The target is a bacterial multi-ubiquitin domain-containing protein.

Target sequence: MSNGKSEQAPGQNKSYSIIVNGRPKEVTQKKLSYLEVVQIAFPGEQPSPQRIYTVTFSNPHGKDGTMVEGQEEVIKDGIIFNVTKTDQS

Starting nanobody, numbered sequentially along the chain: EVQLVESGGGLVQPGGSLRLSCAASGFSIYDDPNIGWVRRAPGKGEELVAYLIAKIGFTDYADSVKGRFTISADISKNTAYLQMNSLRVEDTAVYYCAKASFTSIGYGDHWGQGTLVTVSS

The two are predicted to dock like this:
């Protein structure tokens, strides 16, 4: 939802719809980094050196793949991210 | 050195509005994007009410405040805001602006002194 301010002009403030762990999300930047996707999936979660995040993505009409730390992905509407975490013990 | 200074709290009647500010220094809220508003009320512990990743335009909210609160940022002023509308007595709390990064221990590893919001007739 916009704030009703003039900066929401058509074609100037693009939103991209994505799905993260089965939930719809919106972002305003066409690229997402590995860490940004993890943060969308698990907002406010405390980091731990024993925790590994696995990020996979799929596109309705494109290639599927994985992301590792340091990677960015150019997103299109409808991209689906799945993020899982594994605590090492 | 990272510093967060909250302001804008006060006494307001139920149904009223307040806008909280979080002035950040020592980091860029655009480049280090994990800004949240956390509140503490007696007997409730800490609750993350709003979360922002400014660089990618992502926001999320606790179910208790969805539709009433809006988190935003003014990057040129390095300041985050929490617009609180339709306030209820149960929103009474000390509100903290918190910064965390994925490489930091603990959610809210940098936070301000807090600003008190009292919703009362």
């Amino acid at each position: 939802m916009s704030n009703g301010k003039s900066e929401q002009a058509p074609g100037q403030n693009k939103s991209y719809s994505i799905i993260v762990n089965g939930r719809p999300k919106e972002v305003t930047q066409k690229k997402l980094s590995y860490l940004e996707v993890v943060q969308i999936a698990f907002p406010g979660e405390q980091p731990s050196p024993q925790r590994i995040y696995t990020v996979t993505f799929s596109n309705p009409h494109g290639k599927d793949g994985t992301m590792v730390e340091g990677q960015e992905e150019v997103i299109k509407d409808g991209i689906i991210f799945n993020v899982t975490k594994t605590d090492q013990s | 050195e990272v510093q967060l200074v909250e302001s804008g709290g006060g006494l307001v009647q139920p149904g009223g509005s307040l806008r909280l500010s979080c002035a950040a220094s020592g980091f860029s809220i655009y480049d280090d994007p994990n800004i949240g508003w956390v509140r503490r009320a007696p007997g409730k512990g800490e609750e993350l009410v709003a979360y922002l990743i400014a660089k990618i335009g992502f926001t999320d909210y606790a179910d208790s405040v969805k539709g009433r609160f809006t988190i935003s940022a003014d990057i040129s002023k390095n300041t985050a805001y929490l617009q609180m509308n339709s306030l209820r007595v149960e929103d009474t709390a000390v509100y903290y602006c918190a910064k965390a990064s994925f490489t930091s221990i603990g959610y809210g590893d940098h936070w301000g002194q807090g600003t008190l919001v009292t919703v009362s007739s």

Every structure and change in binding described here is predicted, not measured.

With K55R in place, the binder is predicted to outbind the starting design. Lysine at this CDR2 position only grazes the target's Q29 and E36, whereas arginine forms a salt bridge with E36 and a hydrogen bond to the backbone of target K31. Its broad guanidinium group carries several hydrogen-bond donors, which probably lets it serve both partners at once. This variant becomes the working design.

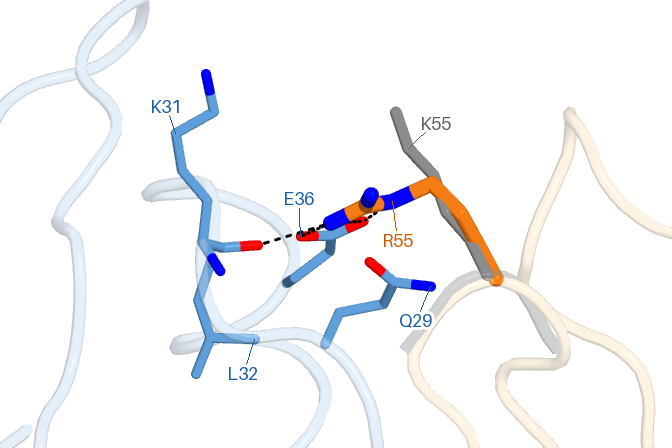
K55R beside target Q29, K31, L32 and E36, with the old side chain in gray, the new one in orange and target residues in blue. Throughout, dashed lines are the polar contacts of just the one model drawn; the description keeps to bonds found in a majority of the models.

The F102P/S104G variant is computed to bind about as tightly as the working design. In CDR3, F102 rests against the target's L35, V38 and Y53, and proline keeps no lasting contact there. Position 104 stays peripheral, brushing target S48 as serine and Q39 and P47 as glycine. The binder shifts on the target, which may offset the lost aromatic packing. Neither substitution is kept.

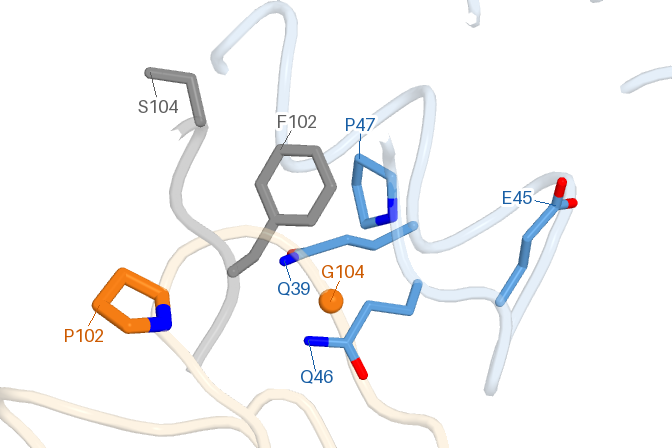
F102P/S104G near target Q39, E45, Q46 and P47, with the old binder laid onto the new pose.

Once F58M/F102R is introduced, the predicted interaction weakens. Two rings disappear together: F58, which lies against target K25 and I40, and F102, on the patch around target L35. A flexible methionine and a charged arginine may suit these largely nonpolar contacts less well, but the variant cannot be placed reliably on the target, and the two effects cannot be separated. Both phenylalanines stay.

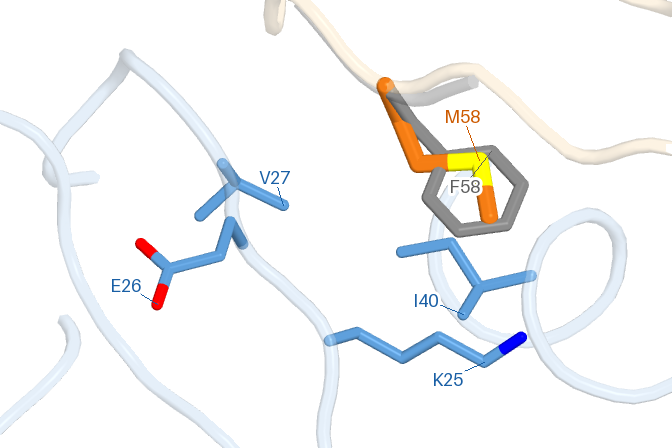
F58M with target K25, E26, V27 and I40.

G57Q/S101Y, applied to the working design, yields a looser binder in the prediction. Both original residues are small and make only glancing contact, G57 with target E26 and T28, and S101 with target P47. Larger side chains could crowd the interface or reshape their loops, although there is no trustworthy model of the complex to show either effect. The pair is set aside.

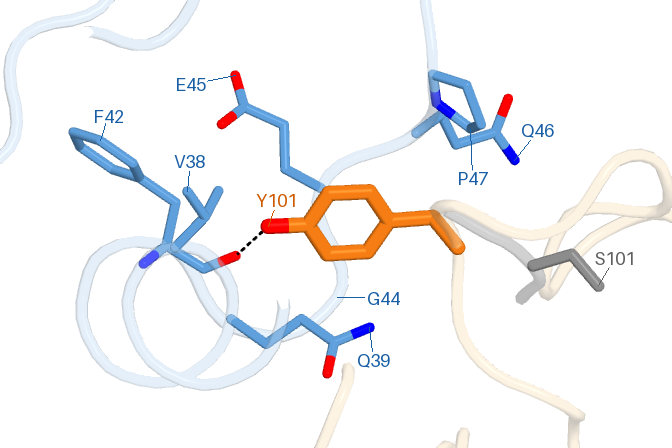
S101Y with target V38, Q39, F42 and the stretch from G44 to P47.

With Y51M/R55Y in place, the binder is expected to underperform the working design by a wide margin. Y51 had packed against target P43, a favorable pairing of aromatic ring and proline, while R55 held target E36 and the K31 backbone. Methionine lacks the ring, and tyrosine lacks the charge for a salt bridge. Either loss could matter, and the new contacts are too uncertain to decide between them. Y51 and R55 remain.

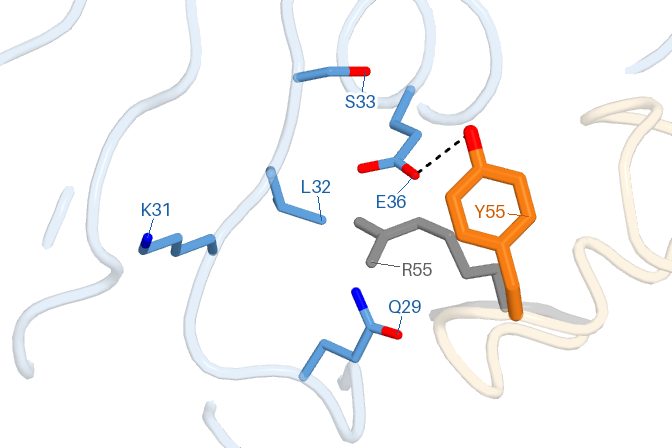
R55Y with target Q29, K31, L32, S33 and E36.

The S104R variant has about the same predicted affinity as the working design. Serine skims the target's S48, and arginine merely skims P47. The added charge finds no steady partner, which suggests that arginine offers little without a suitably placed acceptor. The substitution is not carried forward.

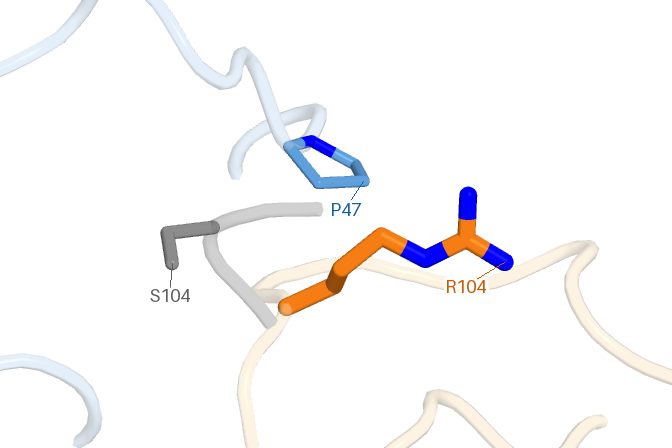
S104R near target P47, with the old binder superimposed on the new pose.

Once F102L is introduced, the computed strength of the interaction is essentially unaltered. Leucine leans on target Q39 where phenylalanine covered L35, V38 and Y53, and the hydrogen bond from binder N34 to target Q39 is lost. The new packing may compensate, or the old contacts may contribute little. The working design keeps F102.

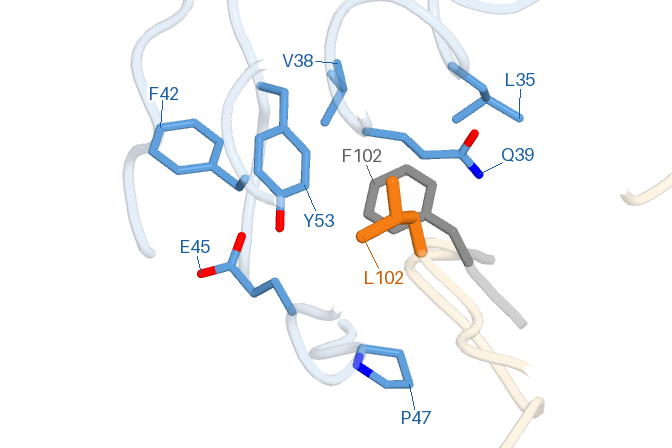
F102L among target L35, V38, Q39, P47 and Y53.

Applying D31P/P33G yields a binder predicted to hold the target more tightly. Neither CDR1 position has a steady target contact before or after, so direct contacts do not explain the gain. Proline restricts the backbone and glycine frees it, and moving the rigid point may help the loop support its neighbors. Neither substitution can be credited alone, and both enter the working design.

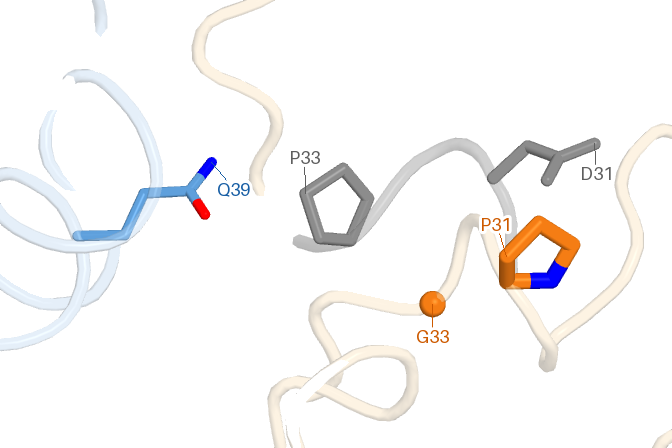
D31P/P33G shown with target Q39.

With F102I in place, the modelled binder appears to match the working design. In this background F102 lies against target L35, Q39, Q46 and P47. The smaller, branched isoleucine retains L35 and Q39 but gives up the loop residues, so the ring's longer reach seems to add little. The substitution is not adopted.

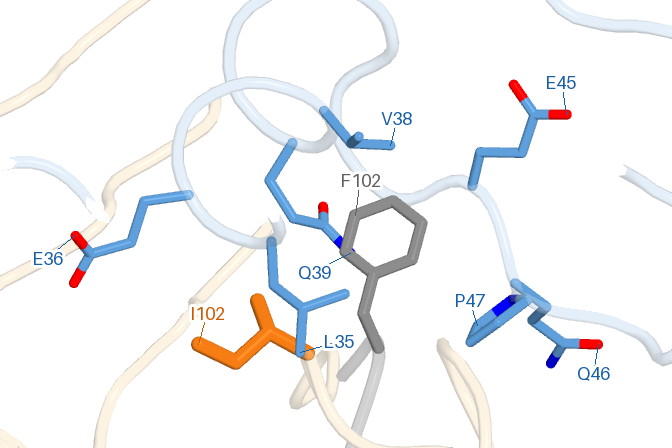
F102I with target L35, Q39, Q46, P47 and their neighbors.

The R55A variant is predicted to bind far less tightly than the working design. Alanine only brushes target Q29 and E36, and both the salt bridge to E36 and the hydrogen bond to the target's K31 backbone vanish. Because nothing else is substituted, this variant isolates the arginine side chain and points to its polar contacts as an anchor of the interface. R55 is retained.

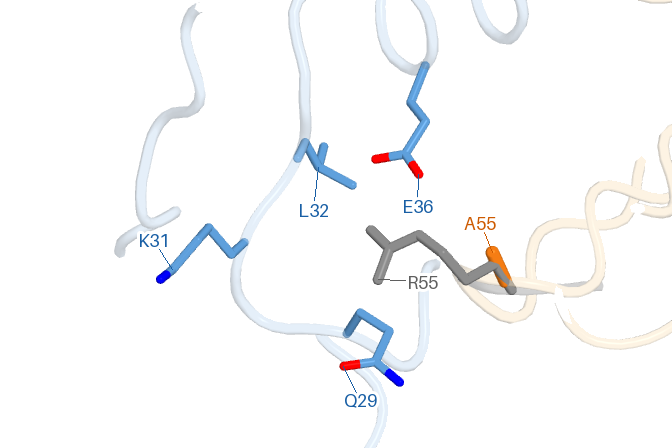
R55A beside target Q29, K31, L32 and E36.

Once G57L/G108S is introduced, the modelled interaction weakens sharply. G57 lightly touches target E26, V27 and T28, leucine grazes only T28, and position 108 has no steady contact in either form. The binder moves, and I56 loses its packing on target V27 and its backbone-to-backbone hydrogen bond with T28, while R55 lets go of the target's K31 backbone. New contacts from binder I53, R55 and D63 to target I40, Q29 and R23, respectively, do not make up the difference. Since the losses lie beside position 57, a need for glycine there is plausible, though G108S may contribute. Both glycines stay.

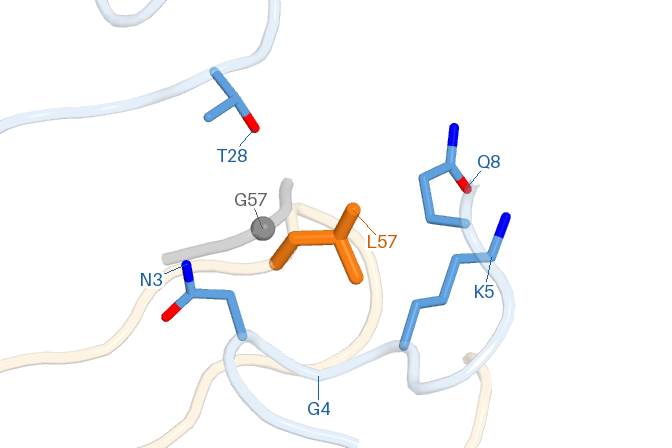
G57L with target N3, G4, K5, Q8 and T28.

R55K/F58Y yields a much looser binder by prediction, and no dependable pose emerges. Lysine replaces the arginine that bridged target E36 and the K31 backbone, undoing an earlier gain. Tyrosine adds a hydroxyl to a ring that sits against target K25, V27 and I40, where a polar group may be costly to bury. The reversion probably explains part of the decline, while the share due to F58Y is unknown. The working design is unchanged.

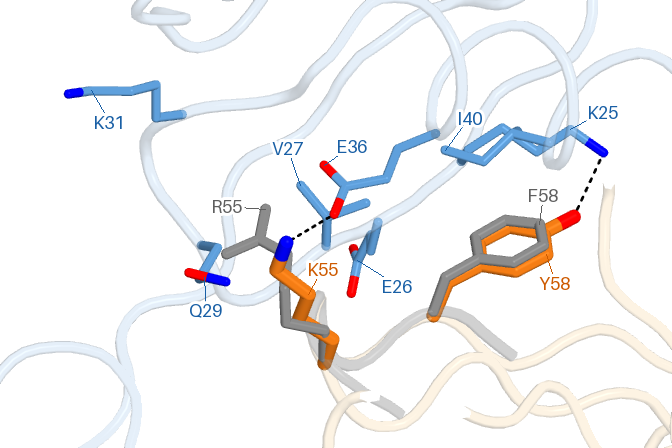
R55K/F58Y with target K25, V27, K31, E36, I40 and nearby residues.

With F102Y/G108F in place, the binder is predicted to stay level with the working design. Position 102 trades its packing on target L35, Q39, Q46 and P47 for packing and a hydrogen bond with E36, and the previously unengaged position 108 reaches target G44. As the pose shifts, binder I105 meets target V38 and Y53, and binder G106 forms a backbone hydrogen bond with target E45. CDR3 seems to have found a different but equivalent arrangement, and the pair is not kept.

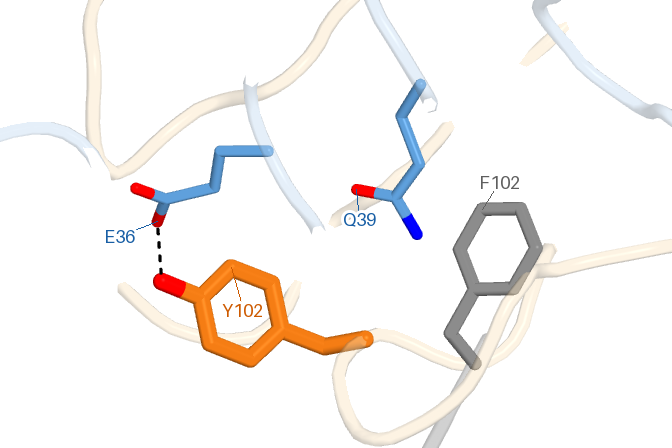
F102Y beside target E36 and Q39, with the old binder overlaid on the new pose.

The F102Q/I105V variant is expected to bind about as tightly as the working design. Polar glutamine gives up the packing of F102 and keeps only a faint contact with target L35. The binder repositions, and V105 settles on target L35, V38 and Y53, where I105 had no steady contact, while binder Y107 meets target G44. One hydrophobic CDR3 residue can apparently stand in for another. Neither substitution is carried forward.

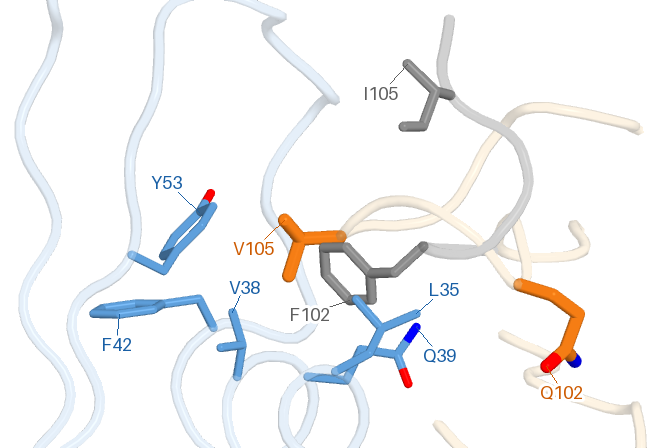
F102Q/I105V with target L35, V38, Q39, F42 and Y53, with the old binder laid onto the new pose.

Once N34Y/I56V is introduced, the predicted interaction strengthens. In CDR1, the hydrogen bond from N34 to target Q39 gives way to a tyrosine lying against L35 and Q39 on the target's helix. V56 no longer reaches target I40, but it preserves the packing on V27, Q29, L32 and E36 and the backbone hydrogen bonding to T28. The pose adjusts, bringing binder F58 and D60 onto target P43 at the cost of the salt bridge between D60 and target K25. Broader coverage of the helix may underlie the gain, but neither substitution is tested alone. Both join the working design.

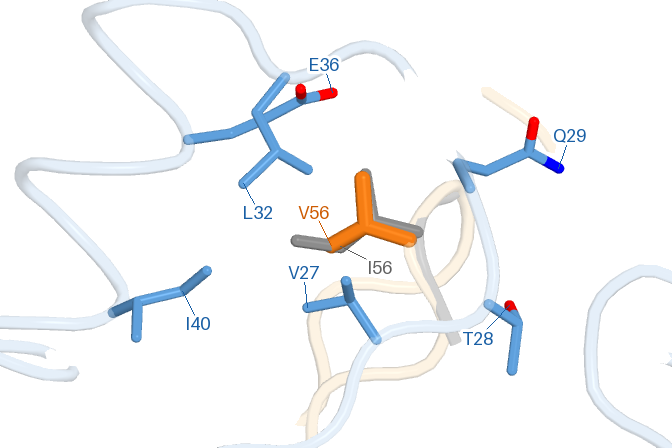
I56V among target V27, T28, Q29, L32, E36 and I40.

L52H/G106I, applied to this working design, yields a far looser binder in the computation. Position 52 has no steady target contact as either residue, and isoleucine at 106 loses the light touch that glycine had on target Q46 and P47. In the shifted pose, binder Y34 leaves target L35, Y51 leaves target G44 and F58 leaves target P43, although R55 gains a salt bridge with target E72. The damage may be indirect, through altered support for CDR2 or a changed CDR3 shape. The pair is discarded.

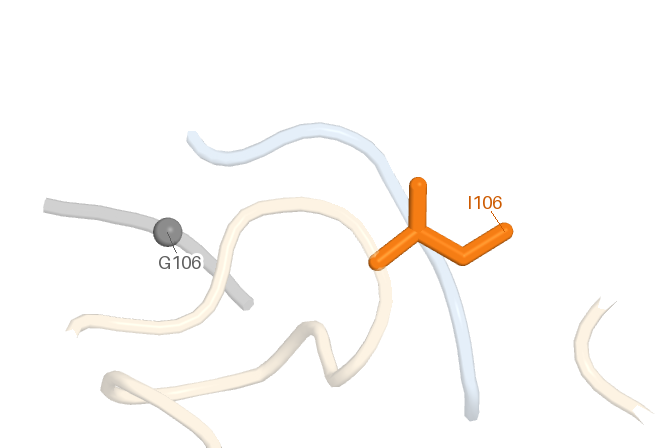
G106I with the old binder superimposed on the new pose and no target residue close enough to be drawn.

The best design overall carries D31P/P33G/N34Y/K55R/I56V. It is predicted to bind far better than the starting nanobody, and its interface is modelled with confidence.

Final sequence: EVQLVESGGGLVQPGGSLRLSCAASGFSIYPDGYIGWVRRAPGKGEELVAYLIARVGFTDYADSVKGRFTISADISKNTAYLQMNSLRVEDTAVYYCAKASFTSIGYGDHWGQGTLVTVSS

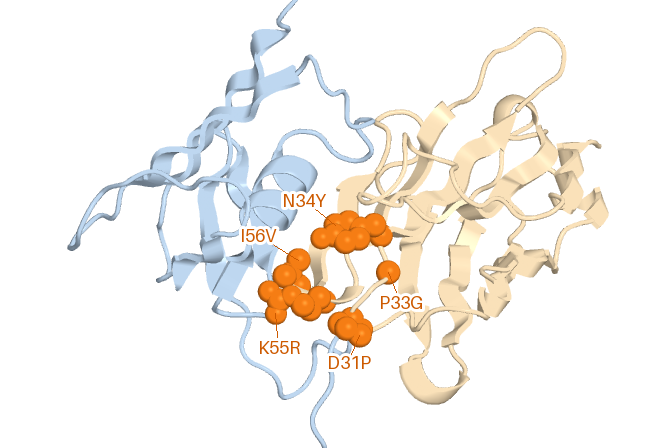
The whole final complex, with the target in pale blue, the binder in pale orange and the side chains that differ from the start as orange spheres.

The predictions favor a binder that grips this target mainly through CDR2. The clearest preference is for arginine at 55, which engages target E36 and the K31 backbone as neither lysine nor alanine does. Next to it, a branched aliphatic residue at 56 sits among target V27, Q29, L32 and E36 while its backbone pairs with T28. Aromatic side chains extend the surface in the best design: Y34 on target L35 and Q39, Y51 on target Q39, P43 and G44, and F58 on target K25, I40 and P43. The support for these rings comes from paired substitutions, as does that for proline at 31 with glycine at 33, which help without steady target contact.

Binder position 102 is permissive, accepting leucine or isoleucine alone and several other residues alongside a second substitution, without a predicted gain, and arginine at 104 adds nothing evident. The predictions argue most firmly against removing R55. With less certainty about the individual culprit, they also disfavor replacing Y51 or F58, putting bulk at G57, and combinations such as L52H/G106I that pull the aromatic residues away from their target partners.